On one helix of this target sits an isoleucine that three of the binder's side chains touch at once: a tryptophan, a threonine and a valine. Much of what follows turns on what the binder places around that greasy spot, and on the polar and charged groups at its edges.

The target is a DUF3572 domain-containing protein from Alphaproteobacteria, and the binder is a nanobody of 112 residues. Structures and outcomes alike are computed, resting on a model's own view of the interface; nothing here is measured.

Target sequence: MTRSVETPPGGAAHGLAIQGLSFIAEDMDRLGQFLALSGFGPAELRARAGDPAFLGGVLDFLLSDEALVVAFADWAAVDPASVLALRQKLPGGSIE
Starting nanobody: EVQLVESGGGLVQAGGSLRLSCVASGISVRTATLAWYRQPPGNERDWVATIDRILAVEADSVKGRFTVSRDNAKNTLYLQMNSLEPEDTATYYCWDDFNKIWGQGTLVTVSS

Numbering runs sequentially along each chain. The isoleucine is the target's Ile18, and the binder residues around it are Trp47, Thr50 and Val57. Nearby, binder Asp52 hydrogen-bonds to target Ser22, and binder Arg53 forms a salt bridge with target Glu26. Binder Tyr37 and Lys63 hydrogen-bond to the backbone of target Gly11 and Ala47. Each round below changes the working design, which is the best one so far.

Problem: Two neighbors in the binder's CDR3 change together, D97N and F98W. Judge the double variant: does predicted binding to the target drop?

Solution: Yes, it is predicted to drop, so the working design stays as it is. Before the change, Asp97 only grazes target Gly15 and Gln19, while Phe98 packs against target Ala76. Afterward the model places neither new side chain with confidence. Tryptophan's extra bulk may be hard to fit where phenylalanine sits, but the mutations arrive together and neither can be singled out.

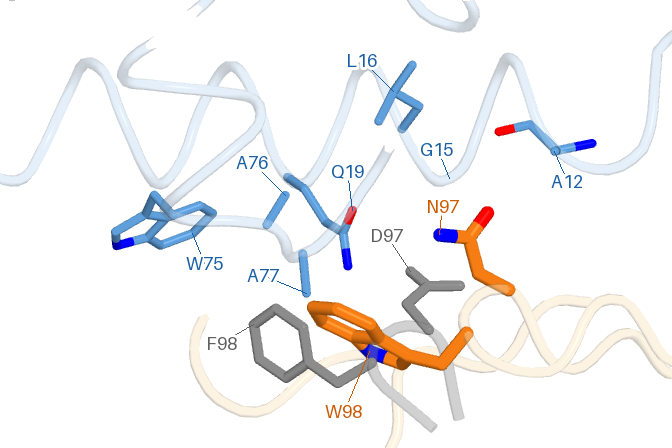
Close-up of D97N and F98W, with the old side chains gray, the new ones orange and the target's Ala12, Gly15, Leu16, Gln19, Trp75, Ala76 and Ala77 blue. Here and below, any dashes link polar atoms that lie close in one sampled model; the text counts only contacts that most of the models share.

Problem: The next round pairs L55F in CDR2 with D97Q in CDR3. Is this variant predicted to be worse at binding the target than the working design?

Solution: No, it is predicted to be better, and both mutations are carried forward. Leu55 packs on target Leu21 alone; Phe55 covers Leu21, Ser22, Ala25 and Arg46. Gln97 gains a hydrogen bond to the backbone of target Ala12 and packs on Gly15 and Gln19, which Asp97 only grazes. Binder Phe98 also reaches target Ala77. The larger aromatic ring and the uncharged amide both plausibly help, though the credit cannot be divided.

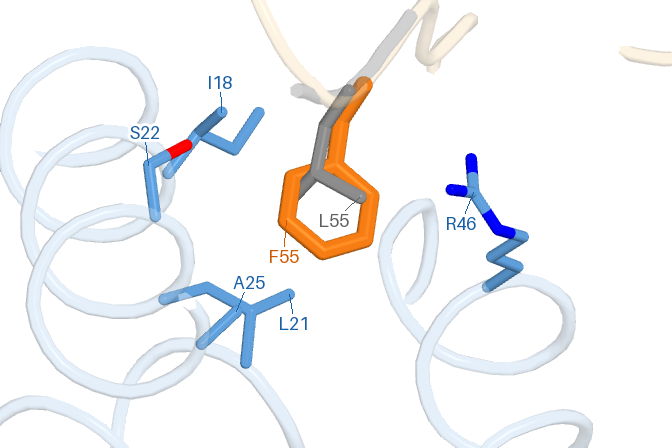
Close-up of L55F with the target's Ile18, Leu21, Ser22, Ala25 and Arg46.

Problem: In CDR2, a valine gives way to a glutamate, V57E. Estimate whether this improves, impairs or maintains binding.

Solution: It likely impairs binding, and the predicted loss is large; Val57 stays. Val57 packs on target Ile18 and Ala49, two nonpolar side chains. Glu57 finds no position the model trusts. A negative charge is probably a poor match for such greasy surroundings.

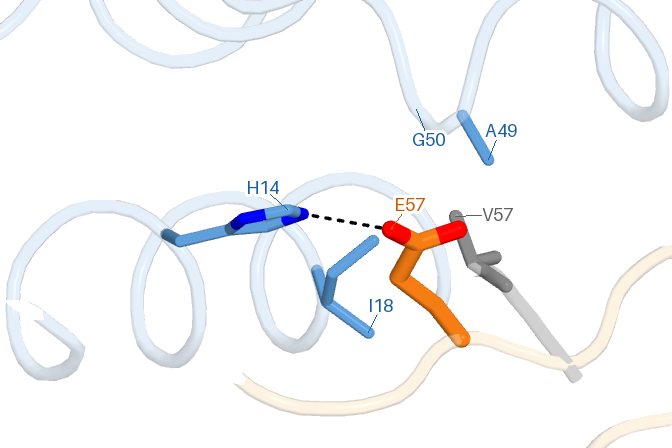
Close-up of V57E with the target's His14, Ile18, Ala49 and Gly50.

Problem: Now D52E in CDR2 comes with Q97D in CDR3, which puts back the starting residue at position 97. Is the variant a predicted improvement over the working design?

Solution: No, it is a predicted step backward, and neither mutation is kept. Glu52 preserves the hydrogen bond that Asp52 makes to target Ser22. At position 97, however, the hydrogen bond to the backbone of Ala12 disappears, and Asp97 merely skims Gly15, Leu16 and Gln19. The visible loss is therefore at 97, where the shorter side chain may reach less, but the pairing leaves some doubt.

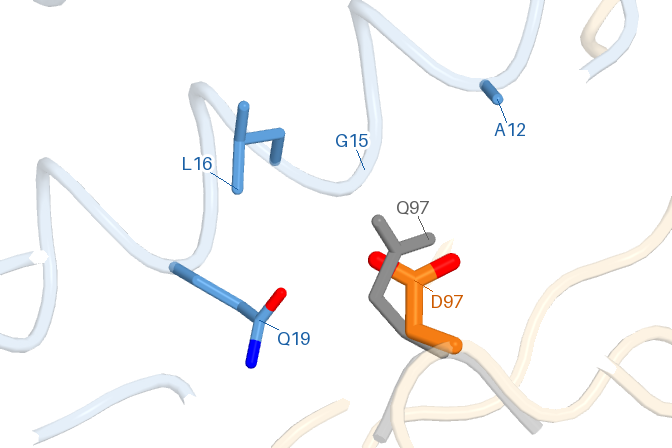
Close-up of Q97D with the target's Ala12, Gly15, Leu16 and Gln19.

Problem: Late in CDR3, an isoleucine is trimmed to a valine, I101V. Is it likely to strengthen binding?

Solution: No, it is probably neutral, and the working design is unchanged. Neither Ile101 nor Val101 has a steady contact with the target. Swapping one nonpolar side chain for a slightly smaller one seems to matter little here.

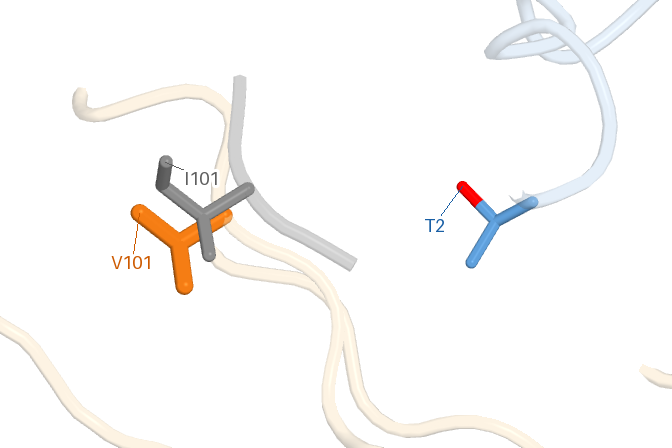
Close-up of I101V with the target's Thr2.

Problem: One position earlier, K100E replaces a positive charge with a negative one. Judge the variant: does predicted binding drop?

Solution: No, it is predicted to climb, and K100E joins the working design. The contacts do not explain why. Lys100 just grazes target Val78, and Glu100 just grazes target Pro8. The reversed charge may play a part, but no contact shows how.

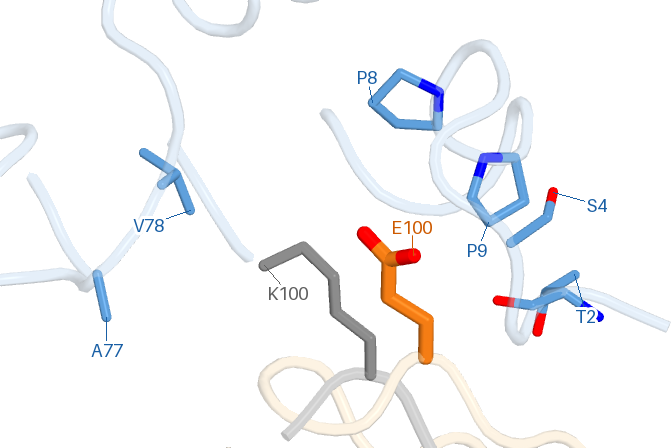
Close-up of K100E with the target's Thr2, Ser4, Pro8, Pro9, Ala77 and Val78.

Problem: The same position changes again, E100Q, which removes the charge but keeps a side chain of similar size. Is the variant predicted to be worse than the working design?

Solution: No, the two are predicted to be equivalent, and Glu100 stays. Its light touch on target Pro8 becomes a light touch on Ala12, while binder Trp102 now packs on Pro8. Since the neutral glutamine does as well, losing the lysine may matter more than gaining a negative charge.

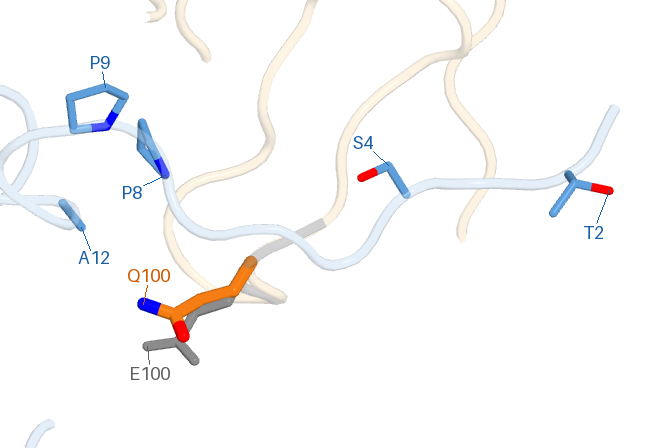
Close-up of E100Q with the target's Thr2, Ser4, Pro8, Pro9 and Ala12.

Problem: T33V in CDR1 and D52S in CDR2 are made together. Estimate whether the pair improves, impairs or maintains binding.

Solution: It likely impairs binding, by a wide predicted margin, and both original residues remain. Thr33 packs on target Gln19, and Asp52 hydrogen-bonds to Ser22. Neither replacement settles into a confident position. Both mutations cut back polar character beside polar target residues, which may be the cost, but the two effects cannot be separated.

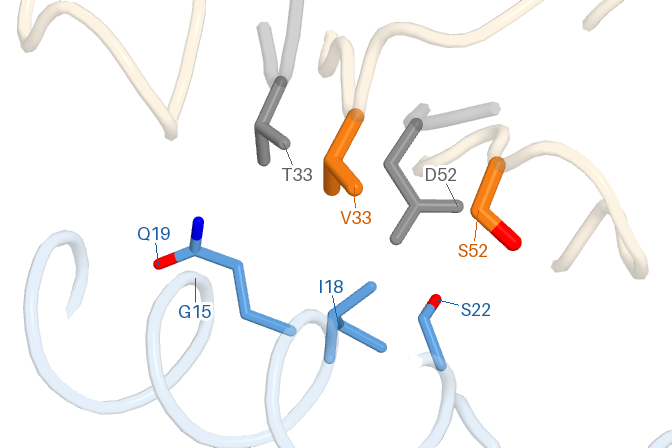
Close-up of T33V and D52S with the target's Gly15, Ile18, Gln19 and Ser22.

Problem: T50N, facing the central isoleucine, is combined with I101V. Is the variant a predicted improvement over the working design?

Solution: No, it is a large predicted step backward, and neither mutation is kept. Asn50 still packs on target Ile18, as Thr50 does. The losses lie elsewhere: Tyr37's hydrogen bond to the backbone of Gly11, Trp47's packing on Gly50 and Phe55's on Arg46. New packing by Ile54 on Ala25 and by Gln97 on Gln19 does not make up for them. I101V alone was neutral in an earlier background, so suspicion falls on asparagine, whose bulkier polar group may suit this spot poorly.

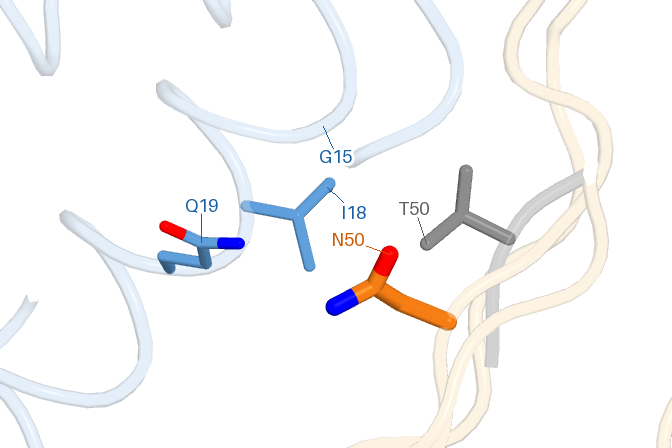
Close-up of T50N with the target's Gly15, Ile18 and Gln19.

Problem: E100A and I101T alter two adjacent CDR3 positions. Is the pair likely to strengthen binding?

Solution: No, it is probably neutral, so the working design holds. Ala100 lightly touches target Val5 instead of Pro8, and position 101 has no steady contact before or after. Gln97 adds packing on Ala12, while Trp102 packs on Pro8 and hydrogen-bonds to the backbone of Glu6. Those gains bring no predicted benefit, and the contacts do not say why.

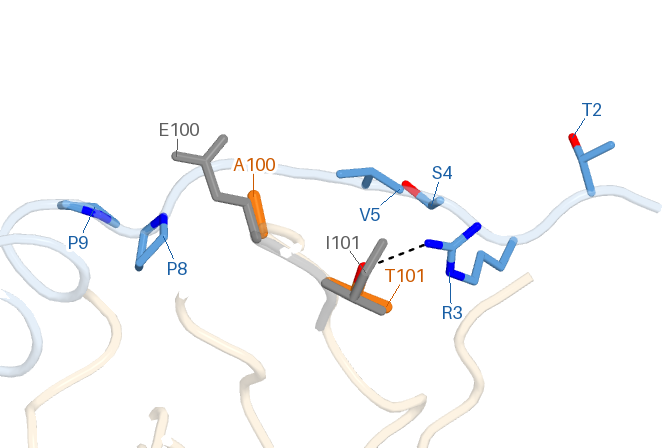
Close-up of E100A and I101T with the target's Thr2, Arg3, Ser4, Val5, Pro8 and Pro9.

Problem: In CDR2, I54Q exchanges a greasy side chain for a polar one. Judge the variant: does predicted binding drop?

Solution: No, it is predicted to hold steady, and Ile54 stays in place. Ile54 packs on target Ser22 and Glu26, and its backbone hydrogen-bonds to Arg46. Gln54 gives up the contacts with Glu26 and Arg46 but gains a hydrogen bond to the backbone of Ser22, on which it also packs. The new polar contact may offset the lost ones.

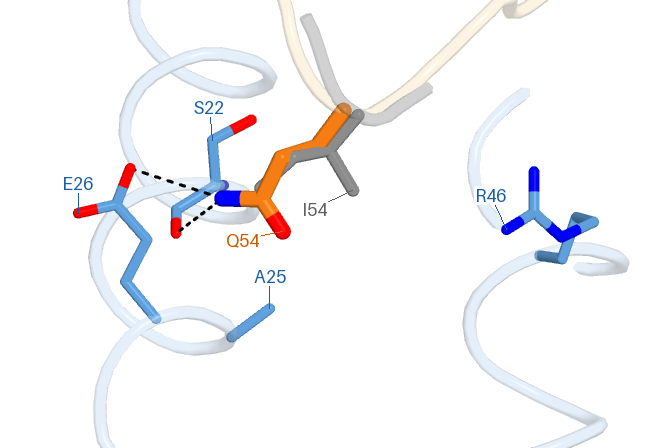
Close-up of I54Q with the target's Ser22, Ala25, Glu26 and Arg46.

Problem: T50N returns, this time by itself. Is it predicted to be worse than the working design?

Solution: Yes, it is predicted to be far worse, so Thr50 remains. With no partner mutation, the harm belongs to asparagine. It still packs on target Ile18, but Trp47 loses its own packing there, and Phe98 trades Ala77 for Gln19. A larger, more polar side chain may disturb the fit around the isoleucine.

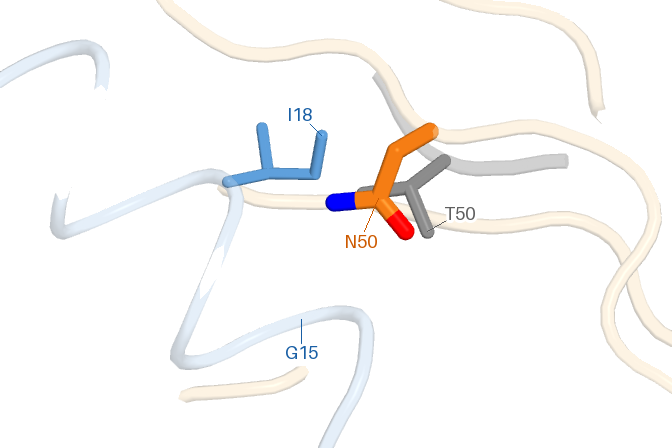
Close-up of T50N with the target's Gly15 and Ile18.

Problem: T50M offers the same spot a long, mostly nonpolar side chain. Estimate whether it improves, impairs or maintains binding.

Solution: It likely impairs binding, again by a large predicted margin, and is not kept. Met50 touches more than Thr50 does, packing on target Gly15, Ile18 and Gln19, yet the whole modelled pose shifts. Trp47 loses Leu55, Asp60 loses its packing on Asp51, and Gln97 swaps its bond to the backbone of Ala12 for one to Gln19. The added length probably crowds the site.

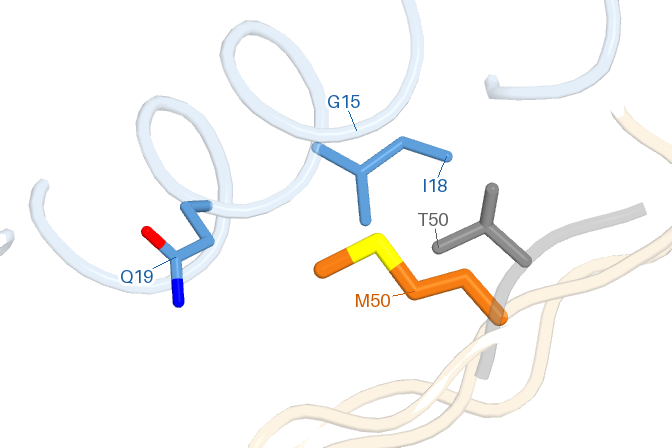
Close-up of T50M with the target's Gly15, Ile18 and Gln19.

Problem: T50I tries a branched, fully nonpolar side chain there. Is the variant a predicted improvement over the working design?

Solution: No, it is a predicted step backward, though a less severe one than asparagine or methionine, and Thr50 stays. Ile50 packs on target Gly15 as well as Ile18, but Trp47 no longer packs on Ile18. Greasiness alone does not seem to be enough; the extra size may be what hurts.

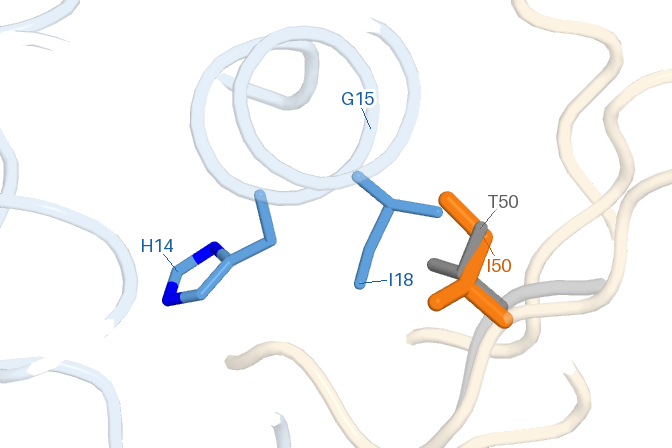
Close-up of T50I with the target's His14, Gly15 and Ile18.

Problem: Near the end of CDR2, A59H puts an aromatic ring where there was only a methyl group. Is it likely to strengthen binding?

Solution: Yes, likely, and A59H is carried forward. Ala59 just grazes target Gly50, whereas His59 packs on Pro52. A flat ring against a proline is a favorable pairing, and the larger side chain probably reaches a surface that alanine cannot.

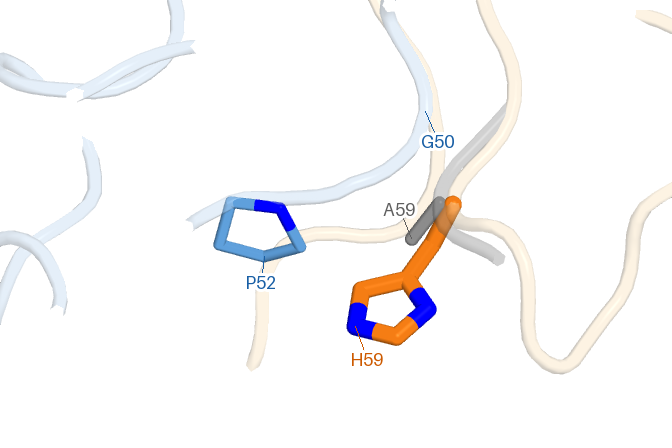
Close-up of A59H with the target's Gly50 and Pro52.

Problem: I54P in CDR2 is paired with I101A in CDR3. Judge the variant: does predicted binding drop?

Solution: Yes, it is predicted to drop, and neither mutation is adopted. Pro54 only skims target Ser22, losing the packing on Glu26 and the backbone hydrogen bond to Arg46. Ala101 loses a faint touch on Thr2, while Asp52 gains packing on Gln19. The larger visible loss is at 54, where proline's compact ring may reach too little, but the mutations are not tested apart.

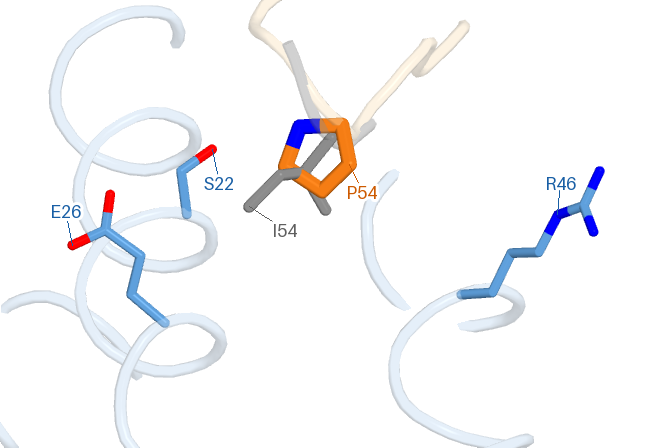
Close-up of I54P with the target's Ser22, Glu26 and Arg46.

The best design overall is therefore the start plus L55F, A59H, D97Q and K100E, and it is predicted to bind far better than the start.

Final nanobody: EVQLVESGGGLVQAGGSLRLSCVASGISVRTATLAWYRQPPGNERDWVATIDRIFAVEHDSVKGRFTVSRDNAKNTLYLQMNSLEPEDTATYYCWDQFNEIWGQGTLVTVSS

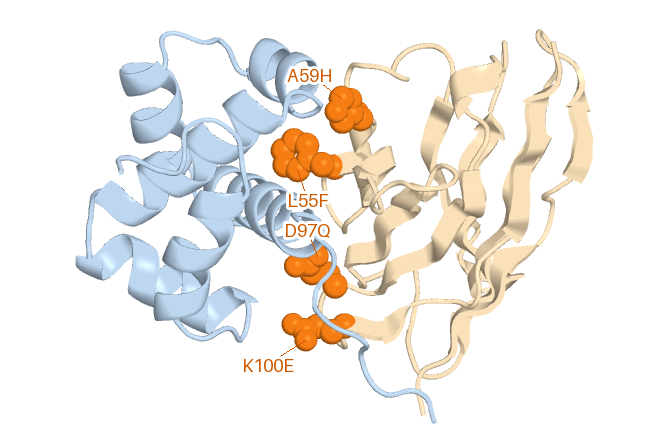
The whole final complex, with the target pale blue, the binder pale orange and the side chains that differ from the start shown as orange spheres.

What does this target want from a binder? Around Ile18, the predictions favor a compact threonine at position 50: asparagine, methionine and isoleucine all fare worse, even though each still touches the isoleucine. They favor a small nonpolar side chain such as valine at 57, and a charge like glutamate's is to be avoided there.

Along the rim, histidine at 59 is favored for its packing on Pro52. Phenylalanine at 55 and glutamine at 97 are favored as a pair, the first spreading over Leu21, Ser22, Ala25 and Arg46, the second bonding to the backbone of Ala12; their separate shares are unknown. Aspartate at 52, bonding to Ser22, and threonine at 33, against Gln19, look worth keeping, because losing both at once is costly. Position 54 accepts isoleucine or glutamine, while proline is doubtful. So is tryptophan at 98, where phenylalanine serves.

At 100, lysine is the residue to avoid. Glutamate and glutamine do equally well, and alanine also holds up alongside I101T. Position 101 tolerates valine and appears to matter little. Arg53, which pairs with Glu26, and Tyr37, Trp47 and Lys63 are never varied here, so their importance is read from modelled contacts alone.